# Recognition of a CDGSH iron-binding domain by a minibinder

The target was an iron-binding zinc finger CDGSH type domain-containing protein from Mycoplasmatota, possibly represented here by a single domain.

Target sequence: MKIEITKNGPYKVIGNIPLTEKKLVSVDGKTEVKKIKDYPSAETTYLCRCGKSKHAPYCDGTHKTFFDGTLTASRGKDSDIPMTDPEIAVMQNKIKGVSGPLSVSGFVRISDEVGTFEPKTKVSLCRCGASKNKPFCDGTHQAINYHDKH

Starting binder, 68 residues: QNLTIRQVKKLFKEMPSGYDYKEIKKAFRKYKAINRLLNSGKLSKKERKIYDKKAFDYEVLFIEIFGV

Co-folded model of the target and the binder:
Amino acid sequence: MKIEITKNGPYKVIGNIPLTEKKLVSVDGKTEVKKIKDYPSAETTYLCRCGKSKHAPYCDGTHKTFFDGTLTASRGKDSDIPMTDPEIAVMQNKIKGVSGPLSVSGFVRISDEVGTFEPKTKVSLCRCGASKNKPFCDGTHQAINYHDKH
Amino acid sequence: QNLTIRQVKKLFKEMPSGYDYKEIKKAFRKYKAINRLLNSGKLSKKERKIYDKKAFDYEVLFIEIFGV
Repeated sequence: MKIEITKNGPYKVIGNIPLTEKKLVSVDGKTEVKKIKDYPSAETTYLCRCGKSKHAPYCDGTHKTFFDGTLTASRGKDSDIPMTDPEIAVMQNKIKGVSGPLSVSGFVRISDEVGTFEPKTKVSLCRCGASKNKPFCDGTHQAINYHDKH
Repeated sequence: QNLTIRQVKKLFKEMPSGYDYKEIKKAFRKYKAINRLLNSGKLSKKERKIYDKKAFDYEVLFIEIFGV
């Protein structure tokens, strides 16, 4: 199971990583994460990184006309830490009323043609297309009022 | 789950390779300053409500950035 980041394109998700949609909500003044749904299983899935797919969270090819997906975050060293309960959650922020990043959990390997990013228990991947620290979320999706398109 | 100042400090201490850029660090410095004001004992009830909201908004931002 791994995520390969395509040049100026989607996340290529390999190995049938569980894909969910989750919402961030406020309950009694506390922030909670609740599952909305599971997406269908697939050995390979292409997830939108450009923020303009009409079939979010999936890539629909819209990135090809405009998207500069240049990665600015530093690659790390690869690791022997095994994956633990791998999951990709498509986040919906109901507190701020925006669509959010991909929340990747379980030490999933994320790489491009240059190298591998350091695997972590949880990371957030930009899907709004506007992070200043691609592929990682930097909160720009809130500033631009990002919403999934359908 | 709302993050405490201690939990936020831990996130920034242990942040992943590739998160080291100044806009994230600037957000953390602003959050620390807001917490100092909230703990100062010098805020009115109206001011405390304003800064509690600002602190909450930063905590939501960090939950999304770090995926917690």

The site combined a hydrophobic patch on the target (Leu24, Thr31, Ile95) beside Lys96, a polar cluster (Asn93, His141, Gln142), and a surface running from Glu118 through Ser124 to Asn133, Phe136 and Asp138. The starting binder met it mainly with its third helix and the loop spanning Pro16 to Tyr21.

None of these binders was made or assayed, and all structures and binding effects were computed. Each design was compared with its parent, the best design up to that point.

## 1. P16E

Relative to the parent, P16E left the predicted association with the target about the same. The binder's loop residue Pro16 had rested against target Lys120. Glutamate kept that contact, reached target Val123 and Phe136, and formed backbone hydrogen bonds with Lys122 and Ser124. However, the pose shifted, and binder Asn2 and Tyr19 lost contact with target Thr31 and Phe136, respectively. Gains and losses apparently cancelled, and the parent was retained.

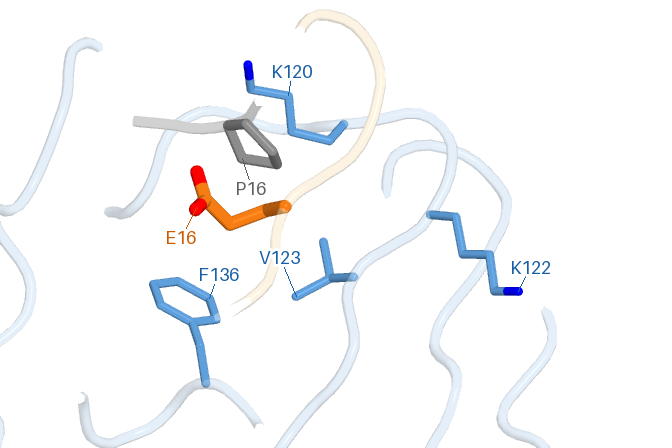
P16E near Lys120, Lys122, Val123 and Phe136, with the old side chain gray, the new one orange and target residues blue. Only one of the repeated predictions is pictured each time, with dashes for its possible hydrogen bonds; the text goes by what most predictions agree on, which may be fewer bonds.

## 2. E64R

The E64R change was predicted to hurt binding. In the third helix, binder Glu64 had hydrogen-bonded to target Asn93, His141 and Gln142 and packed against Pro101, while its backbone bonded to Ser124. With arginine, no reliable pose emerged. A longer, positive side chain probably could not replace a carboxylate among these polar groups, and the substitution was dropped.

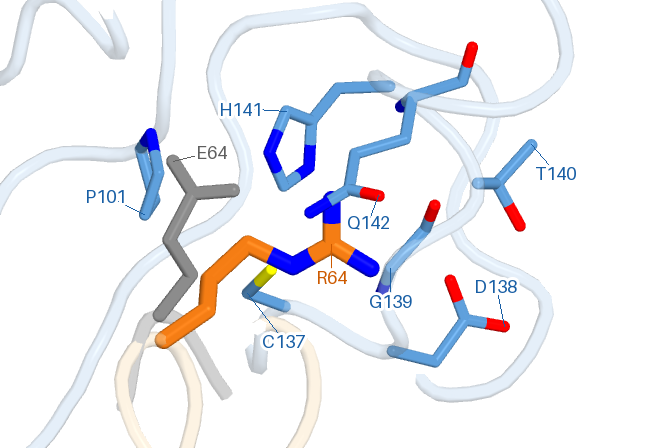
E64R laid onto the parent's pose, near target Pro101, Asp138, His141 and Gln142.

## 3. Y21G+E23R

Applied to this binder, Y21G+E23R was predicted to be beneficial. Loop residue Tyr21 had packed on target Asn133, which glycine only grazed. In the second helix, Glu23 had lacked a stable partner, whereas arginine lay against target Asp138 and hydrogen-bonded to Thr140. Reversing the charge beside an aspartate plausibly helped, although neither substitution was tried alone. Both were carried forward.

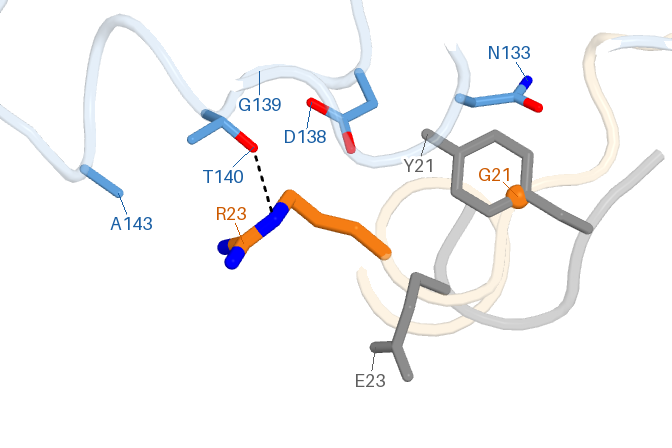
Y21G+E23R near target Asn133, Asp138 and Thr140.

## 4. V60E+L61I

Compared with the new parent, V60E+L61I weakened the predicted association. In the third helix, Val60 had packed on target Ile95. Glutamate instead lay against target Lys96 and hydrogen-bonded to Asn93 and Gln142, while isoleucine at 61 largely gave up leucine's contact with Gln142. Binder Phe56 also lost its packing on Ile95. The new polar bonds may not have repaid the lost nonpolar contact, but the two effects could not be separated. The pair was discarded.

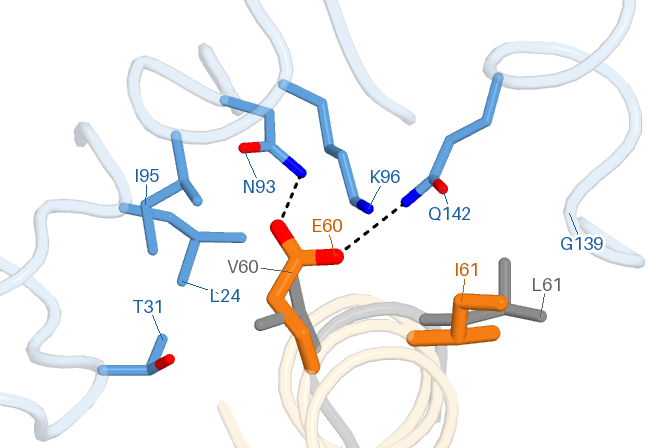
V60E+L61I near target Asn93, Ile95, Lys96 and Gln142.

## 5. V60I

The V60I change was predicted to help binding. Isoleucine preserved valine's contact with target Ile95 and extended to Thr31 and Lys96. Binder Leu61 also settled against target Gly139, and the backbone of binder Gly67 bonded to target Lys122. One extra carbon probably filled the hydrophobic patch more completely while keeping the side chain nonpolar and branched. This design became the parent.

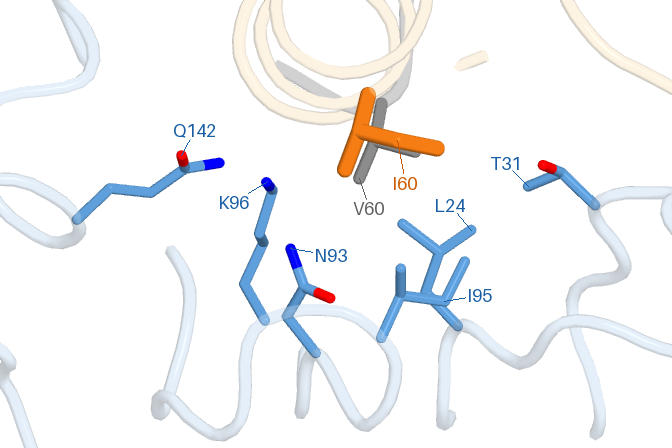
V60I near target Thr31, Ile95 and Lys96.

## 6. D20V

In this background, D20V was predicted to be beneficial for binding. Asp20, in the binder's loop, had only brushed target Asn133, and valine made no persistent contact, so direct interactions did not explain the gain. Binder Pro16 now packed on target Val123 and Phe136, although the Ser17 backbone bond to target Glu118 and the Ile60 contact with target Thr31 disappeared. Valine may have altered how the loop sat. It was carried forward.

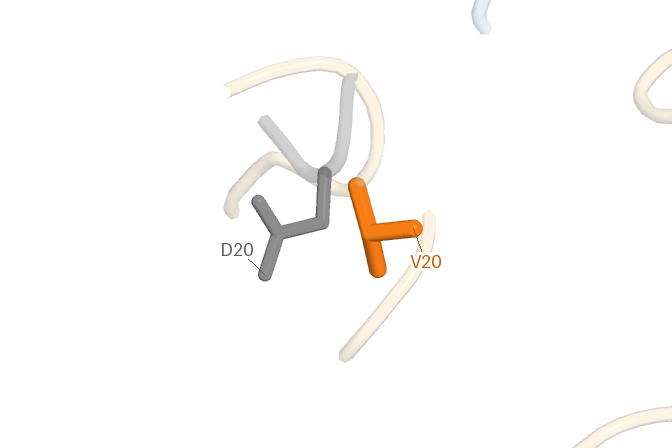
D20V, with no target residue close enough to be drawn.

## 7. I63T

Relative to the parent, I63T weakened the modelled association. Ile63, in the third helix, had bridged target Leu24 and Thr31, whereas threonine reached only Leu24. The smaller, more polar side chain presumably covered this patch less well, and isoleucine was retained.

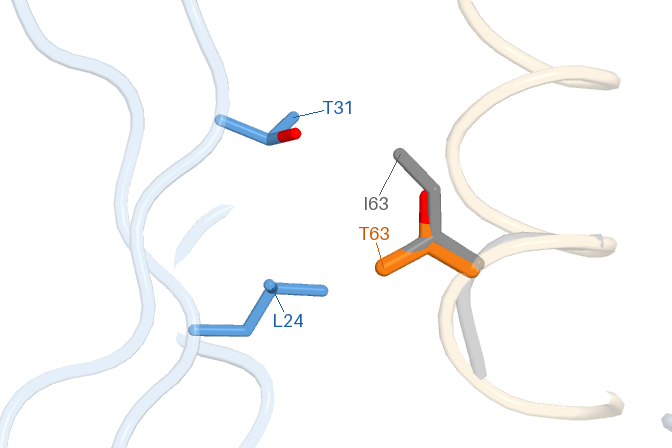
I63T near target Leu24 and Thr31.

## 8. S17D+E64R

The S17D+E64R change was predicted to hurt binding severely. Loop residue Ser17 had lain at the fringe of target Ser74 and Glu118, while Glu64 had bonded to the target's polar cluster. The variant could not be placed with confidence. Aspartate might have been repelled by Glu118, but E64R alone had already unsettled an earlier parent, so the effect of S17D remained unknown. Neither was kept.

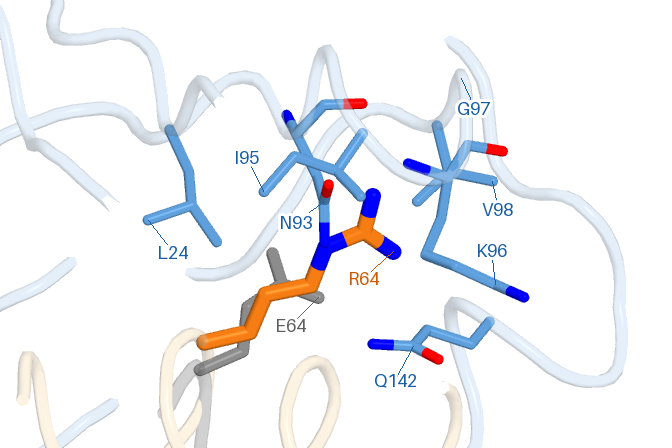
The E64R substitution laid onto the parent's pose, near target Asn93, Ile95, Lys96 and Gln142.

## 9. E64Y

Applied to the same parent, E64Y was predicted to be highly detrimental. No dependable pose remained to replace the one in which Glu64 bonded to target Asn93, His141 and Gln142. Tyrosine can form hydrogen bonds, but its bulky, neutral ring was probably a poor match for a site that accommodated a carboxylate. Glutamate stayed.

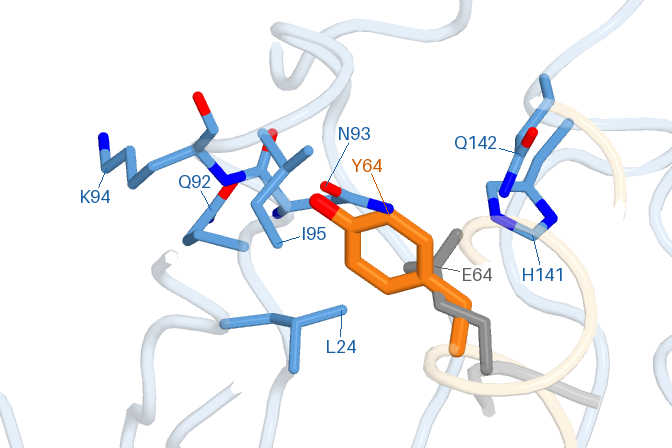
E64Y laid onto the parent's pose, near target Asn93, His141 and Gln142.

## 10. G18Y

Against the parent, G18Y weakened the predicted association. Tyrosine preserved the backbone hydrogen bond from this loop position to target Asn133 and added packing on target Ser74 and Gly76. Yet binder Pro16 lost target Val123 and Phe136, and binder Leu61 lost target Gly139. The ring seemed to gain peripheral contact at the expense of the existing fit, and glycine was kept.

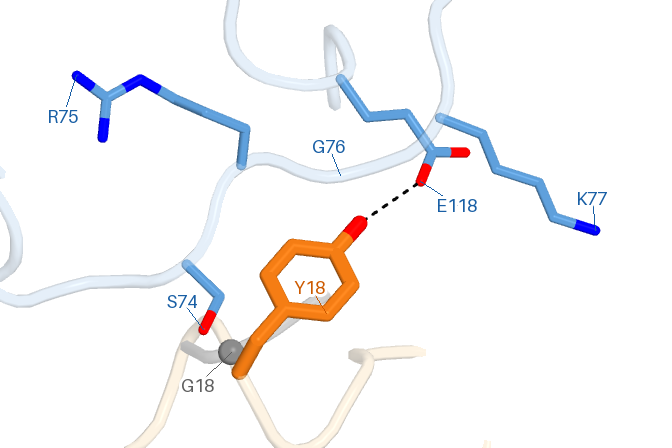
G18Y near target Ser74, Gly76 and Glu118.

## 11. R23K

The R23K change was predicted to hurt binding greatly. In this parent, Arg23 packed on target Asp138; lysine gave that up and hydrogen-bonded to target Thr140. The contacts of binder Pro16 with target Val123 and Phe136, and of binder Leu61 with target Gly139, also vanished. Positive charge alone appeared insufficient, perhaps because arginine's broad, flat guanidinium group lay better against the aspartate. Arginine was retained.

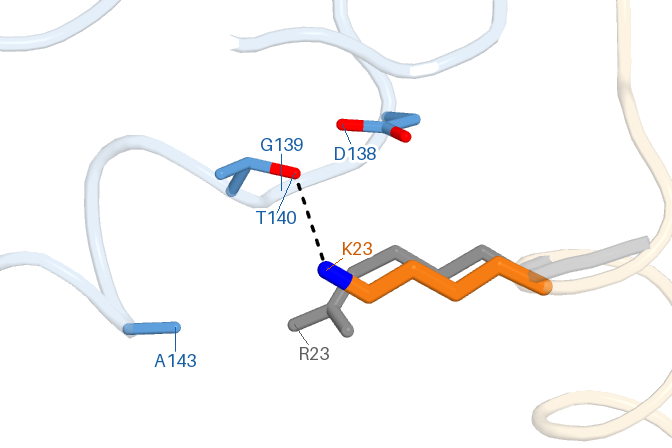
R23K near target Asp138, Gly139 and Thr140.

## 12. I65L

In this binder, I65L was predicted to be strongly detrimental. Ile65, in the third helix, had packed on target Asp138 and Gly139 and bonded through its backbone to Ser124. Leucine held no lasting contact, the pose moved, and binder Tyr19 lost its hydrogen bond to the target's Ser124 backbone. Because the two side chains are isomers, the loss suggested a need for isoleucine's shape, which branches closer to the backbone. Leucine was not adopted.

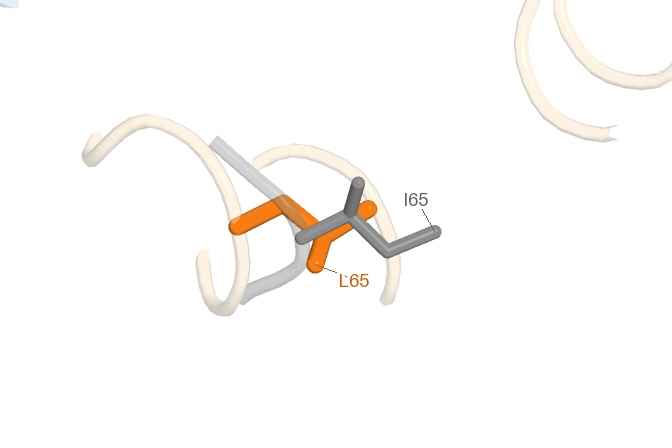
I65L with the old binder laid onto the new pose and no target residue close enough to be drawn.

## 13. E64N

Relative to the parent, E64N greatly weakened the predicted association. The bonds from Glu64 to target Asn93, His141 and Gln142 gave way to a complex with no well-defined pose. Asparagine is polar, but it is shorter and uncharged, so it probably lacked the reach, the charge or both. The parent stood.

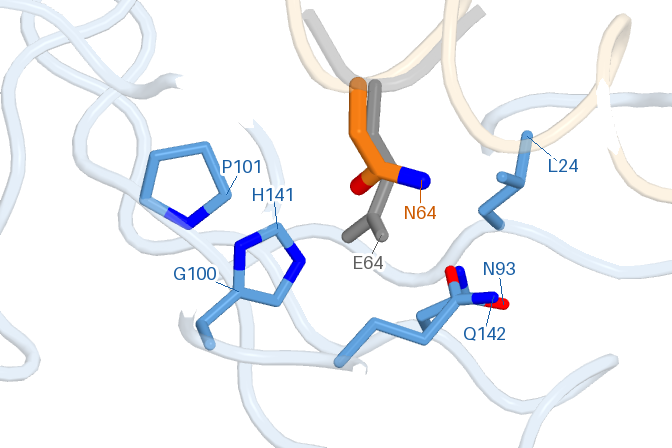
E64N near target Asn93, Pro101, His141 and Gln142.

## 14. I24R

The I24R change was expected to hurt binding considerably. Binder Ile24, in the second helix, had packed on target Asp138. Arginine kept that contact and added a hydrogen bond to the backbone of target Cys137. Elsewhere, binder Pro16 traded target Val123 and Phe136 for Glu118, and binder Leu61 lost target Gln142. A locally attractive interaction may thus have disturbed the wider interface. Isoleucine was kept.

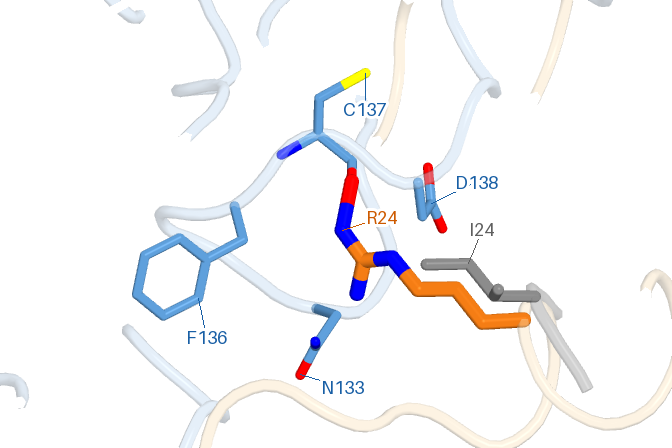
I24R near target Phe136, Cys137 and Asp138.

## 15. I65N

Applied to the parent, I65N was predicted to be very detrimental. Isoleucine had fitted against target Asp138 and Gly139, and with asparagine no trustworthy pose was found. Together with the leucine result, this suggested that the position depended on a nonpolar side chain of a particular shape. The substitution was discarded.

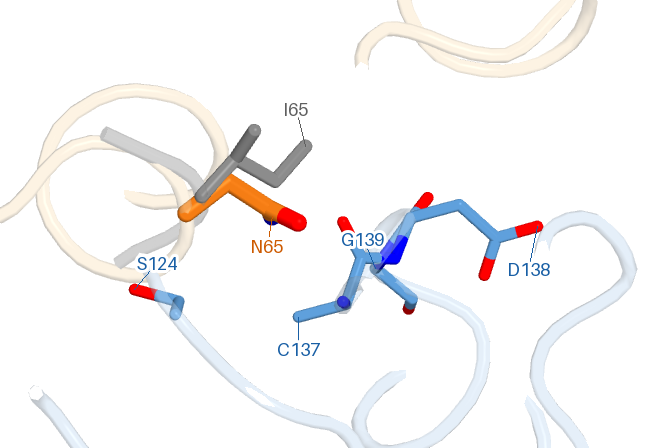
I65N laid onto the parent's pose, near target Ser124, Asp138 and Gly139.

## 16. I63L+E64Q

Compared with the parent, I63L+E64Q sharply weakened the computed association. Leucine at 63 kept target Thr31 but lost target Leu24, while glutamine reproduced glutamate's hydrogen bonds to target Asn93, His141 and Gln142. Binder Tyr19 moved its hydrogen bond from target Ser124 to Glu118, and binder Pro16 left target Val123 and Phe136. The missing charge, the altered packing or both could have been responsible. Neither substitution was carried forward.

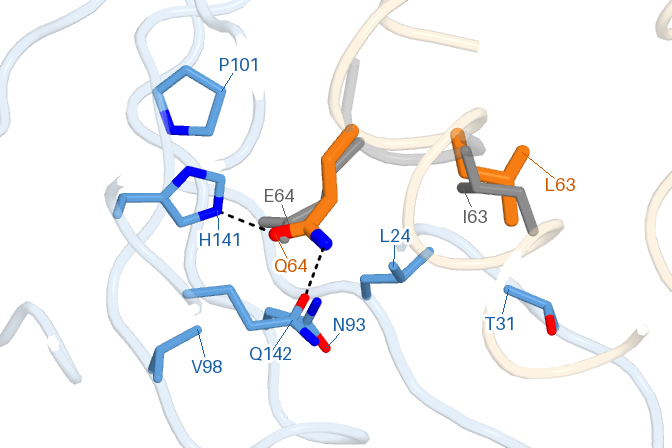
I63L+E64Q near target Leu24, Thr31, Asn93, His141 and Gln142.

## 17. R23Q

The R23Q change was predicted to hurt binding badly. Glutamine lost arginine's packing on target Asp138 and found no stable alternative. The pose shifted, and binder Pro16 and Leu61 lost the same contacts as with lysine. Both replacements therefore pointed to arginine's fit against Asp138 as a likely support for the whole interface. The parent was retained.

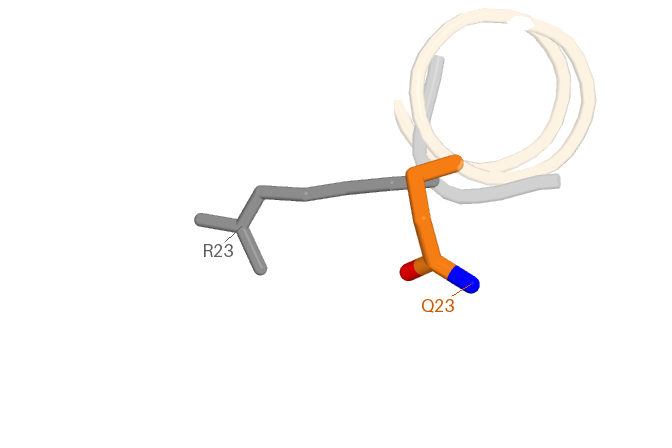
R23Q with the old binder laid onto the new pose and no target residue close enough to be drawn.

## The resulting binder

The best design overall was design 6, carrying D20V+Y21G+E23R+V60I. It was predicted to bind far better than the starting binder, with a confidently modelled interface.

Final sequence: QNLTIRQVKKLFKEMPSGYVGKRIKKAFRKYKAINRLLNSGKLSKKERKIYDKKAFDYEILFIEIFGV

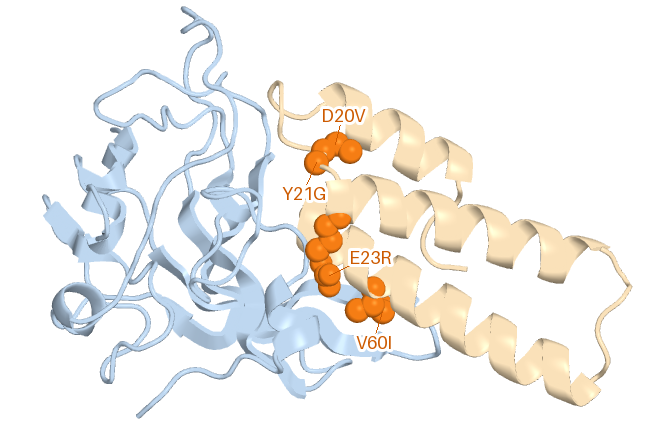
The final complex, with the target pale blue, the binder pale orange and side chains that differ from the start as orange spheres.

## What the target wanted from a binder

The predictions favored a closely fitted third helix. Binder Glu64 engaged target Asn93, His141 and Gln142; arginine, tyrosine and asparagine all fared worse, as did glutamine when paired with I63L. Around it, isoleucine was preferred at 60 against target Ile95 and Lys96, at 63 across target Leu24 and Thr31, and at 65 against target Asp138 and Gly139. Binder Phe56, Leu61 and a salt bridge from Asp57 to target Lys96 completed this face, although their individual contributions were not isolated.

In the second helix, the predictions favored arginine at 23 and isoleucine at 24, both against target Asp138. In the loop they favored glycine at 18 and valine at 20, with Pro16 and Tyr19 resting on target Val123 and Phe136. That Pro16 packing disappeared in many of the designs predicted to be weaker.

The changes to avoid, on these predictions, were polar replacements for the packing isoleucines, added bulk at 18, and seemingly conservative swaps such as lysine at 23 or leucine at 65. A new hydrogen bond was a poor bargain when established packing was lost along with it.